Client: The target is an adhesion G-protein coupled receptor V1-like protein from *Haliotis*, and the binder is a 92-residue minibinder.
Target sequence: MKATCVCILAAIIAIKADQAEGNRESVFIHFERYAVNEGDPGAVARVRVDRVGLANRRTTVSYSLLEDTATAGDDFDGIPGTVTFEADERTQYIRIPIFDDSELESNEMFEVRLDHTDNGSLGETRQVAVYIMDDELKAYLQANQR
Starting binder, our first reference: SKQMLRMMIAMVEEMIEMVEEMIEALREKRRTGEYEISPPALIVLRFLIMLIKQKNPGFNEHQIIEMALFFLKDLKEDLKEFLEYLKEEAAQ

Folding the sequences together gives this model.
């Protein structure tokens, strides 16, 4: 039973793999978490988005930004948007402005979620945390290490 | 015959279990770097990974895992549809 199942499944995989490049792609976020420092002027979180499989079409992927401890409008630009892969492109970036403030806060977090792709499907890495690091706290701690 | 259908159902159920095992192994490898998998499922998983690497020589480990998961989840759905067909035939 098991040996027969192995052979059959391997044959199915070989046939299916030969066909999969025809129509299918999967779009996903490259890293499972991100971090950005808020203290730098013009800080931007850059969330890399990849696609695998068939990449010969223009593909548009929509995303949302989800509040957690970070607040949209106060800590980051929370406007949902899209990224577009041109034909044969396999990498794109979601760019999220981080708002510089002078308040000493705990590290804050929001999430990026891929919502829809107009071709194929979304992968399993489709919602990730972005941590906003507080450089003012780092500077305070370094100044007081003496 | 109904005996043949019962054998086919058992085989498809076994294949679905192997695919589920491969999916879980990939998720665990991504999460912890380690995984446990039965030898039959490992043989099939290694074959799939080989095919992905041959067609995509520039892929890093994360890309390989995501493509393998995409493929296996689609395969699992195809096997489940076939399983339902066989069960309907066996019920007639």
């Amino acid at each position: 039973m098991k040996a027969t199942c192995v052979c059959i499944l391997a044959a199915i995989i070989a046939i299916k793999a030969d066909q999969a490049e025809g129509n299918r792609e999967s779009v996903f976020i490259h890293f499972e978490r991100y971090a950005v420092n808020e203290g730098d002027p013009g800080a931007v979180a850059r969330v890399r988005v990849d696609r695998v499989g068939l990449a010969n079409r223009r593909t548009t992927v929509s995303y949302s930004l989800l509040e957690d401890t970070a607040t949209a409008g106060d800590d980051f630009d929370g406007i949902p948007g899209t990224v577009t892969f041109e034909a044969d492109e396999r990498t794109q970036y979601i760019r999220i402005p981080i708002f510089d403030d002078s308040e000493l806060e705990s590290n804050e977090m929001f999430e990026v979620r891929l919502d829809h792709t107009d071709n194929g499907s979304l992968g399993e890495t489709r919602q990730v945390a972005v941590y906003i690091m507080d450089d003012e706290l780092k500077a305070y701690l370094q100044a007081n290490q003496r | 015959s109904k005996q043949m259908l019962r054998m086919m159902i058992a085989m498809v159920e076994e294949m679905i279990e192997m695919v589920e095992e491969m999916i879980e192994a990939l998720r665990e490898k991504r999460r912890t770097g380690e995984y446990e998998i039965s030898p039959p499922a490992l043989i099939v998983l290694r074959f799939l990974i080989m095919l992905i690497k041959q067609k995509n020589p520039g892929f890093n480990e994360h890309q390989i895992i995501e493509m393998a998961l995409f493929f296996l989840k689609d395969l699992k759905e195809d096997l489940k549809e076939f399983l339902e067909y066989l069960k309907e035939e066996a019920a007639q």
Every structure here is modelled, and every verdict on binding comes from a computed estimate of the interface, not a measurement.

Client: Begin with helix 3 of the binder, where Q63 lies against the target's F28, and F70 against its R24, E25 and S26. Suppose someone swapped in Q63M and F70E. Would that be an upgrade for binding?

Consultant: No, more of a wash by prediction, so the reference stays. M63 leaves the target's F28 for D50 and V52, while E70 keeps only marginal contact, near S26, L122 and G123. Perhaps methionine's greasy contacts offset the packing lost at 70, but the pair can't separate the two effects.

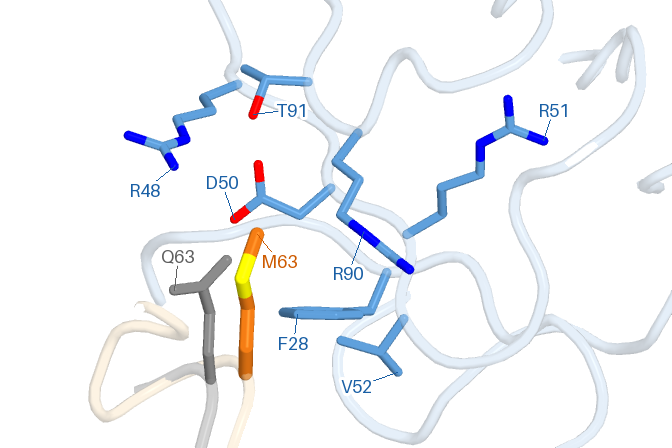
Close-up of Q63M, with the old side chain in gray, the new one in orange and target residues, including F28, D50 and V52, in blue. These views use one predicted model apiece and draw its polar contacts as dashes; some don't hold up in repeat predictions, and the text doesn't count them.

Client: Next, F70E again, now with R27E. R27 is on helix 1 and forms a salt bridge with the target's E124. Characterise the binding outcome of this pair.

Consultant: Impaired binding, by prediction; the reference stands. Neither new glutamate holds a steady target contact, the pose shifts, and the binder's R30 loses its own salt bridge with E124. A likely reason is that R27E puts a negative charge where the target is already negative, though F70E may contribute.

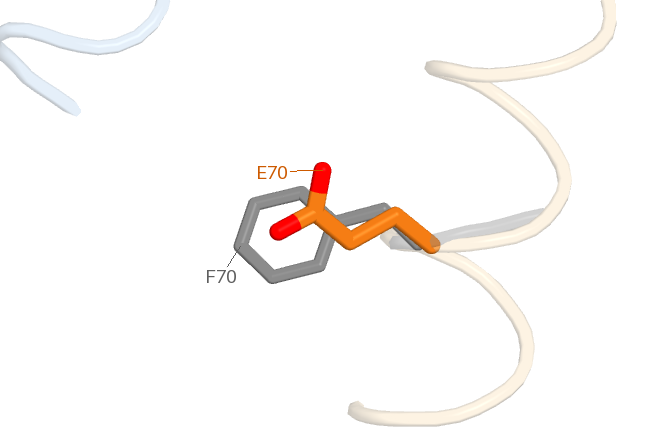
Close-up of F70E, the old binder laid onto the new pose, with no target residue close enough to be drawn.

Client: Now helix 2. V44 packs against the target's V6 and L9, and F47 against its A10, I13 and A14. Do V44Y and F47I together improve binding, or are they a liability?

Consultant: They're a serious liability in the predictions, and the reference is kept. The model no longer places the binder with any confidence, so there are no new contacts to read. Tyrosine may simply be too bulky for the spot valine filled, but the step doesn't isolate it from F47I.

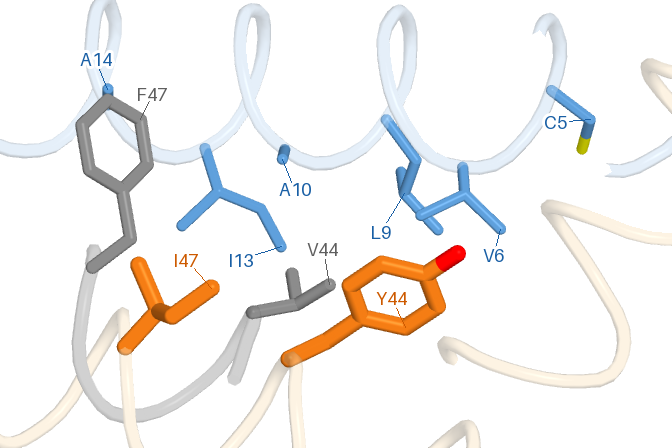
Close-up of V44Y and F47I, with the target's V6, L9, A10, I13 and A14 among the residues drawn.

Client: Back to helix 3. The side chain of E66 hydrogen-bonds to the target's T125 and to the backbone of E124 and T125, and packs on F28 and G123. L69 rests on E124. Predict the direction in which E66N with L69F shifts affinity for the target.

Consultant: Steeply downward; affinity likely drops, and the reference doesn't change. Again the modelled pose can't be trusted. Asparagine is shorter than glutamate and uncharged, so it may not sustain that bonding network, but L69F could share the blame.

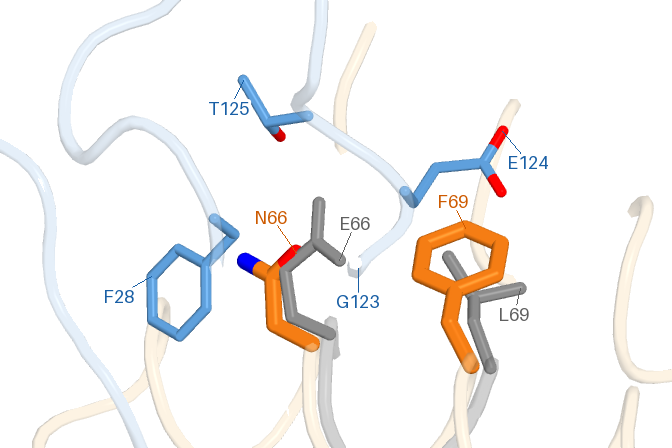
Close-up of E66N and L69F, with the target's F28, G123, E124 and T125.

Client: Then take E66S, joined by L51Y on helix 2, where L51 makes only slight contact with the target's I13, A14 and A17. What's the binding outcome of these changes?

Consultant: A large predicted reduction, leaving the reference as it was. The placement is unreliable once more. Serine is too short to stand in for glutamate, which may matter here, though a bulky tyrosine at 51 is also a suspect.

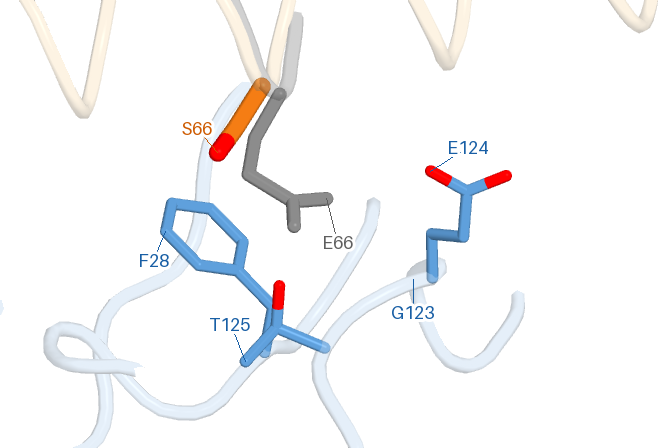
Close-up of E66S, with the target's F28, G123, E124 and T125.

Client: Suppose someone swapped in F70D and A68G, both on helix 3. A68 has no steady target contact; F70 still packs on the target's R24, E25 and S26. Would that be an upgrade for binding?

Consultant: No, a downgrade by prediction, and the reference holds. D70 gains a hydrogen bond to the target's S26 but gives up the packing, and E66 loses its contact with G123. One polar bond may not repay the lost hydrophobic surface; glycine, which loosens helices, may also hurt.

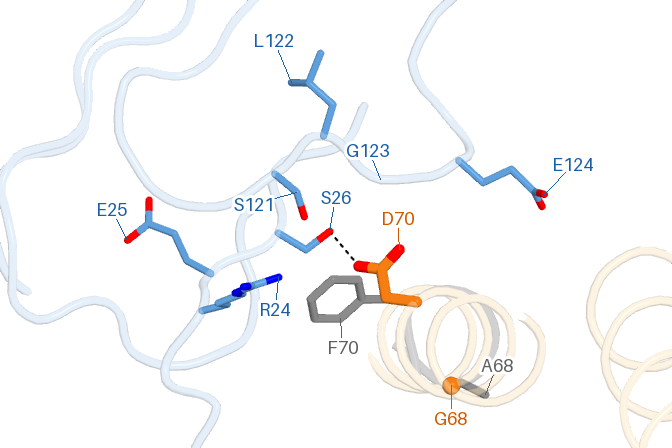
Close-up of F70D and A68G, with the target's R24, E25, S26 and G123 among the residues drawn.

Client: Stay on helix 3 with F70M and M67Y. M67 packs on the target's V52 and G53. Characterise the binding outcome.

Consultant: Improved binding, by prediction, so both changes enter the reference. Y67 keeps V52 and G53 and adds a hydrogen bond to the target's E21, while M70 keeps all three of phenylalanine's contacts. Tyrosine's mix of aromatic ring and polar group probably helps, but the step doesn't say which change matters more.

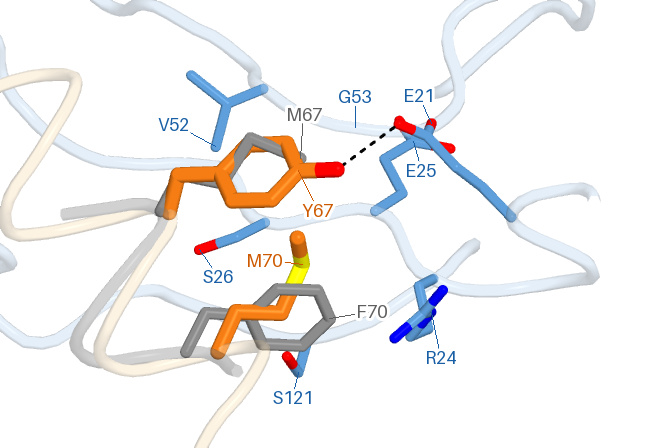
Close-up of F70M and M67Y, with the target's E21, R24, E25, S26, V52 and G53 among the residues drawn.

Client: From that new reference, try V44P on helix 2 with N60D. N60 is in the loop before helix 3 and hydrogen-bonds to the target's H30. Do these improve binding, or are they a liability?

Consultant: They improve it, the predictions say, and both are carried forward. P44 keeps the target's L9 but drops V6, which the binder's I43 and M18 now cover. D60 keeps the bond to H30. The contacts are largely reshuffled and don't clearly explain the gain.

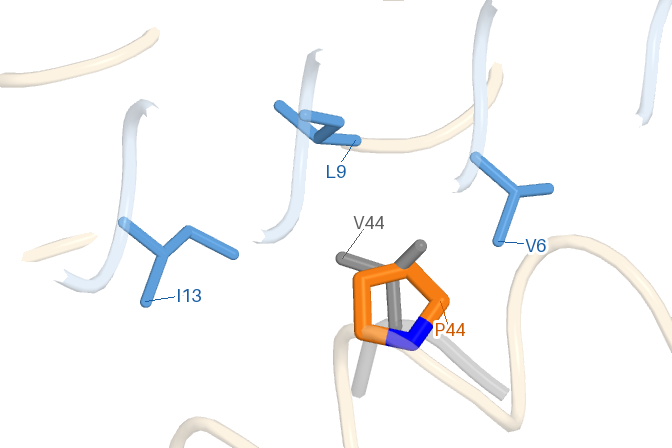
Close-up of V44P, with the target's V6, L9 and I13.

Client: Next, I43M on helix 2 and D74I on helix 3. I43 touches the target's V6; D74 has a salt bridge with K16. Predict the direction in which they shift affinity for the target.

Consultant: Neither direction; affinity is likely unchanged, and the reference remains. M43 still packs on V6. I74 loses the salt bridge but packs on the target's R24, which may compensate.

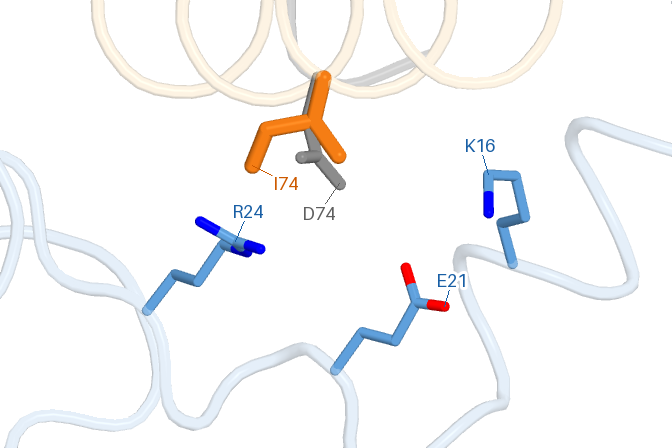
Close-up of D74I, with the target's K16, E21 and R24.

Client: V19 on helix 1 packs on the target's L9, and F71 on helix 3 packs on I13, K16 and A17. What's the binding outcome of V19L with F71Y?

Consultant: A predicted reduction, so neither change is kept. L19 still meets L9, and Y71 keeps its packing while its side chain adds hydrogen bonds to the backbone of the target's I13 and A17. Elsewhere, M15 loses I12, K73 loses its packing on E124, and D74 loses its packing on K16. Those small losses don't fully explain the result.

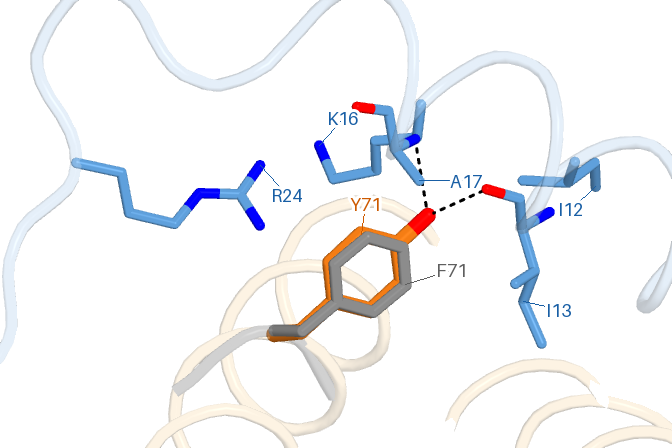
Close-up of F71Y, with the target's I12, I13, K16, A17 and R24.

Client: Suppose someone swapped in R27E again, this time with L75D. L75 is on helix 3, against the target's K16. Would that be an upgrade for binding?

Consultant: No, a downgrade by prediction; the reference stays put. D75 does gain a salt bridge with K16, but E27 sits near the target's E124, like charge against like, and R30 again loses its salt bridge there. That repulsion probably outweighs the new bridge, though the two changes aren't separated.

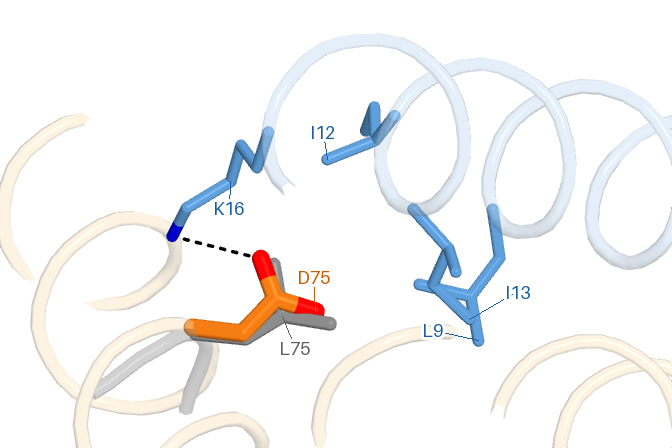
Close-up of L75D, with the target's L9, I12, I13 and K16.

Client: On helix 1, M15 packs on the target's C5, I8, L9 and I12, while M22 only grazes I13. Characterise the binding outcome of M15I with M22S.

Consultant: Unchanged binding, as predicted, and the reference is retained. I15 keeps C5, I8 and L9 and gives up only I12; S22 has no steady contact. One greasy side chain replacing another at 15 plausibly costs little.

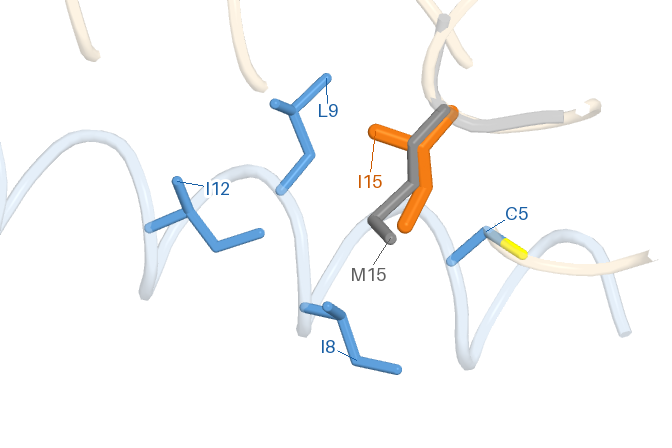
Close-up of M15I, with the target's C5, I8, L9 and I12.

Client: Return to helix 2 with P44N and F47V. Do they improve binding, or are they a liability?

Consultant: Neither; the prediction is neutral, and P44 and F47 stay in the reference. The side chain of N44 hydrogen-bonds to the backbone of the target's V6 and A10 and packs on L9, A10 and I13. V47 keeps only slight contact with I13, while L51 picks up I13 and A14. Gains at 44 and 51 may cover the loss at 47.

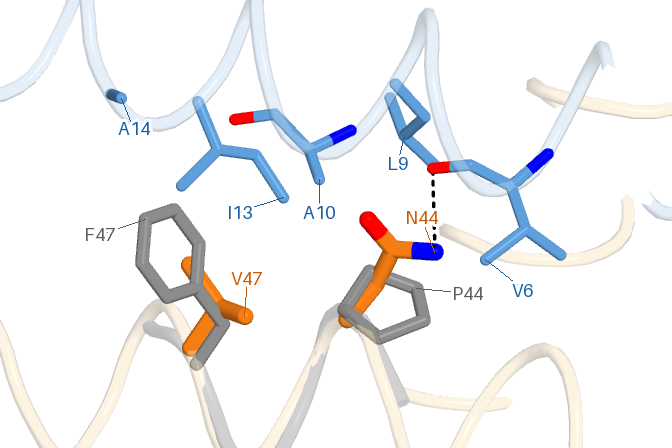
Close-up of P44N and F47V, with the target's V6, L9, A10, I13 and A14.

Client: In the reference, Q63 now hydrogen-bonds to the target's D50 and packs on V52, and D60 bonds to H30. Predict the direction in which D60S with Q63E shifts affinity for the target.

Consultant: Sharply downward; affinity likely drops, and the reference is untouched. S60 has no steady contact. E63 packs on F28 and V52 but brings a negative charge close to D50, a probable source of repulsion. Losing the bond at 60 may add to it.

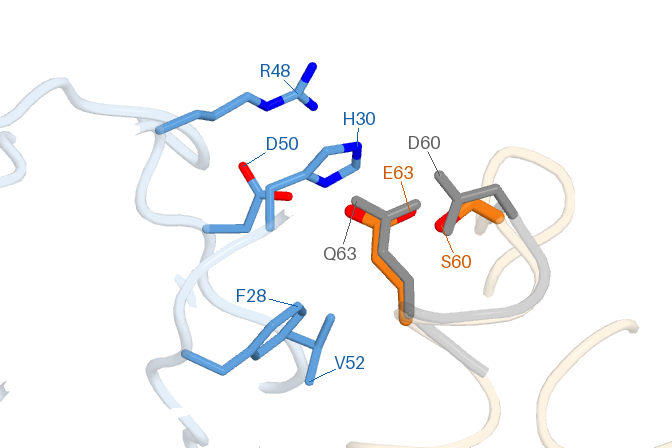
Close-up of Q63E and D60S, with the target's F28, H30, R48, D50 and V52.

Client: What's the binding outcome of Q63L with L75I, both on helix 3?

Consultant: A reduction, by prediction, and the reference survives. L63 packs on the target's F28 and H30 but loses the hydrogen bond to D50, which leucine's nonpolar side chain can't make. I75 actually gains I12 and I13 while keeping K16, so position 63 looks the likelier culprit, without proof.

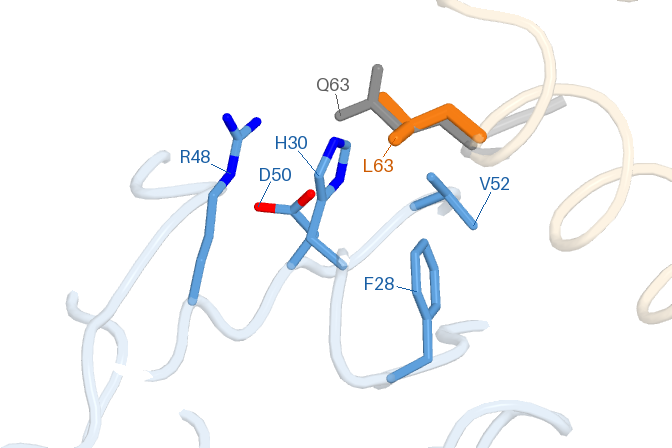
Close-up of Q63L, with the target's F28, H30, R48, D50 and V52.

Client: Suppose someone swapped in D60L and E66A. Would that be an upgrade for binding?

Consultant: No, a marked downgrade in the predictions, so the reference stands. L60 has no steady contact. A66 packs on the target's F28 and V52 but loses every hydrogen bond to E124 and T125, since alanine has no polar side chain. H62, Q63 and L69 lose contacts too.

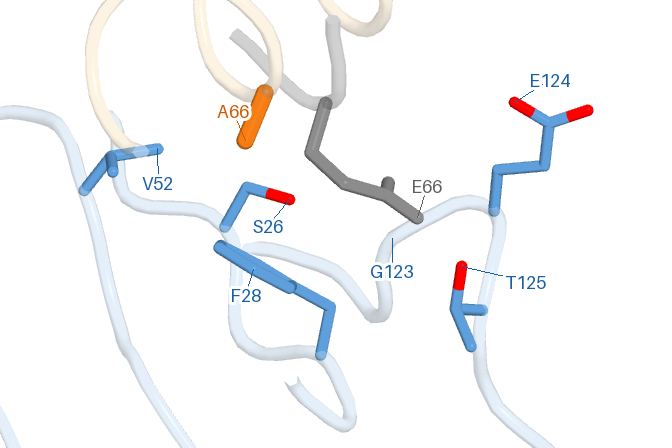
Close-up of E66A, with the target's F28, V52, G123, E124 and T125 among the residues drawn.

Client: Now E14V on helix 1 and H62Q on helix 3. E14 packs on the target's K2 and C5 and forms a salt bridge with K2; H62 packs on H30 and T125 and hydrogen-bonds to T125 and the backbone of H30. Characterise the binding outcome.

Consultant: Improved binding, by prediction, and both changes join the reference. V14 keeps C5 but gives up the salt bridge, while M18 picks up K2. The side chain of Q62 bonds to the backbone of the target's F31 and packs on H30 and F31. D60 and Q63 lose their bonds to H30 and D50, so the contacts alone don't settle why the pair gains.

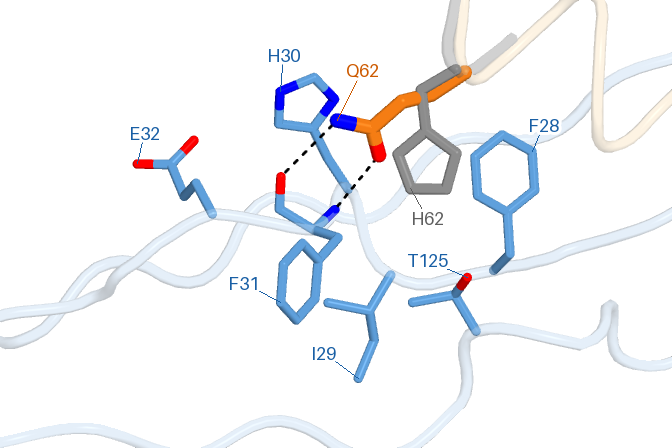
Close-up of H62Q, with the target's F28, H30, F31 and T125 among the residues drawn.

Client: Which design is the best overall, then?

Consultant: This last reference, carrying E14V, V44P, N60D, H62Q, M67Y and F70M. It is predicted to bind far better than the start, with a confidently modelled interface.
Final binder: SKQMLRMMIAMVEVMIEMVEEMIEALREKRRTGEYEISPPALIPLRFLIMLIKQKNPGFDEQQIIEYALMFLKDLKEDLKEFLEYLKEEAAQ

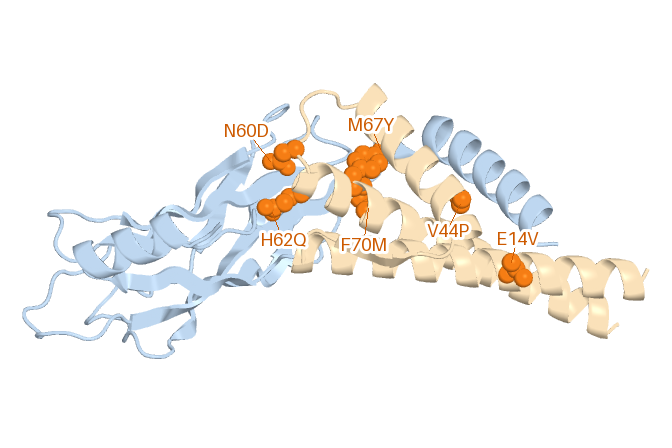
The whole final complex, target pale blue and binder pale orange, with side chains that differ from the start as orange spheres.

Client: What does this target want from a binder?

Consultant: The predictions favor a greasy face on helices 1 and 2 against the target's first helix: M11, V14, M15, M18, V19, P44, F47 and L48 over residues from M1 to A14. Position 15 tolerates isoleucine, and 44 tolerates asparagine, but tyrosine at 44 is best avoided, with the caveat that it was tried only alongside F47I.

On helix 3, E66 looks most worth protecting: asparagine, serine and alanine all coincide with large predicted losses, though always with a second change. At 63, keep a neutral side chain: glutamine serves well, methionine passes, leucine fares worse and glutamate far worse. At 67, tyrosine is favored, and at 70 a large nonpolar side chain, since acids there never help.

Near the target's E124, keep positive charge at R27, R30 and K73; both steps with R27E do worse. Near its K16, D74 and D78 supply fitting negative charge, though 74 seems to tolerate isoleucine. In the loop, aspartate at 60 is the safer choice, as serine and leucine both appear in much weaker designs. Most changes came in pairs, so treat these as leanings, not proofs.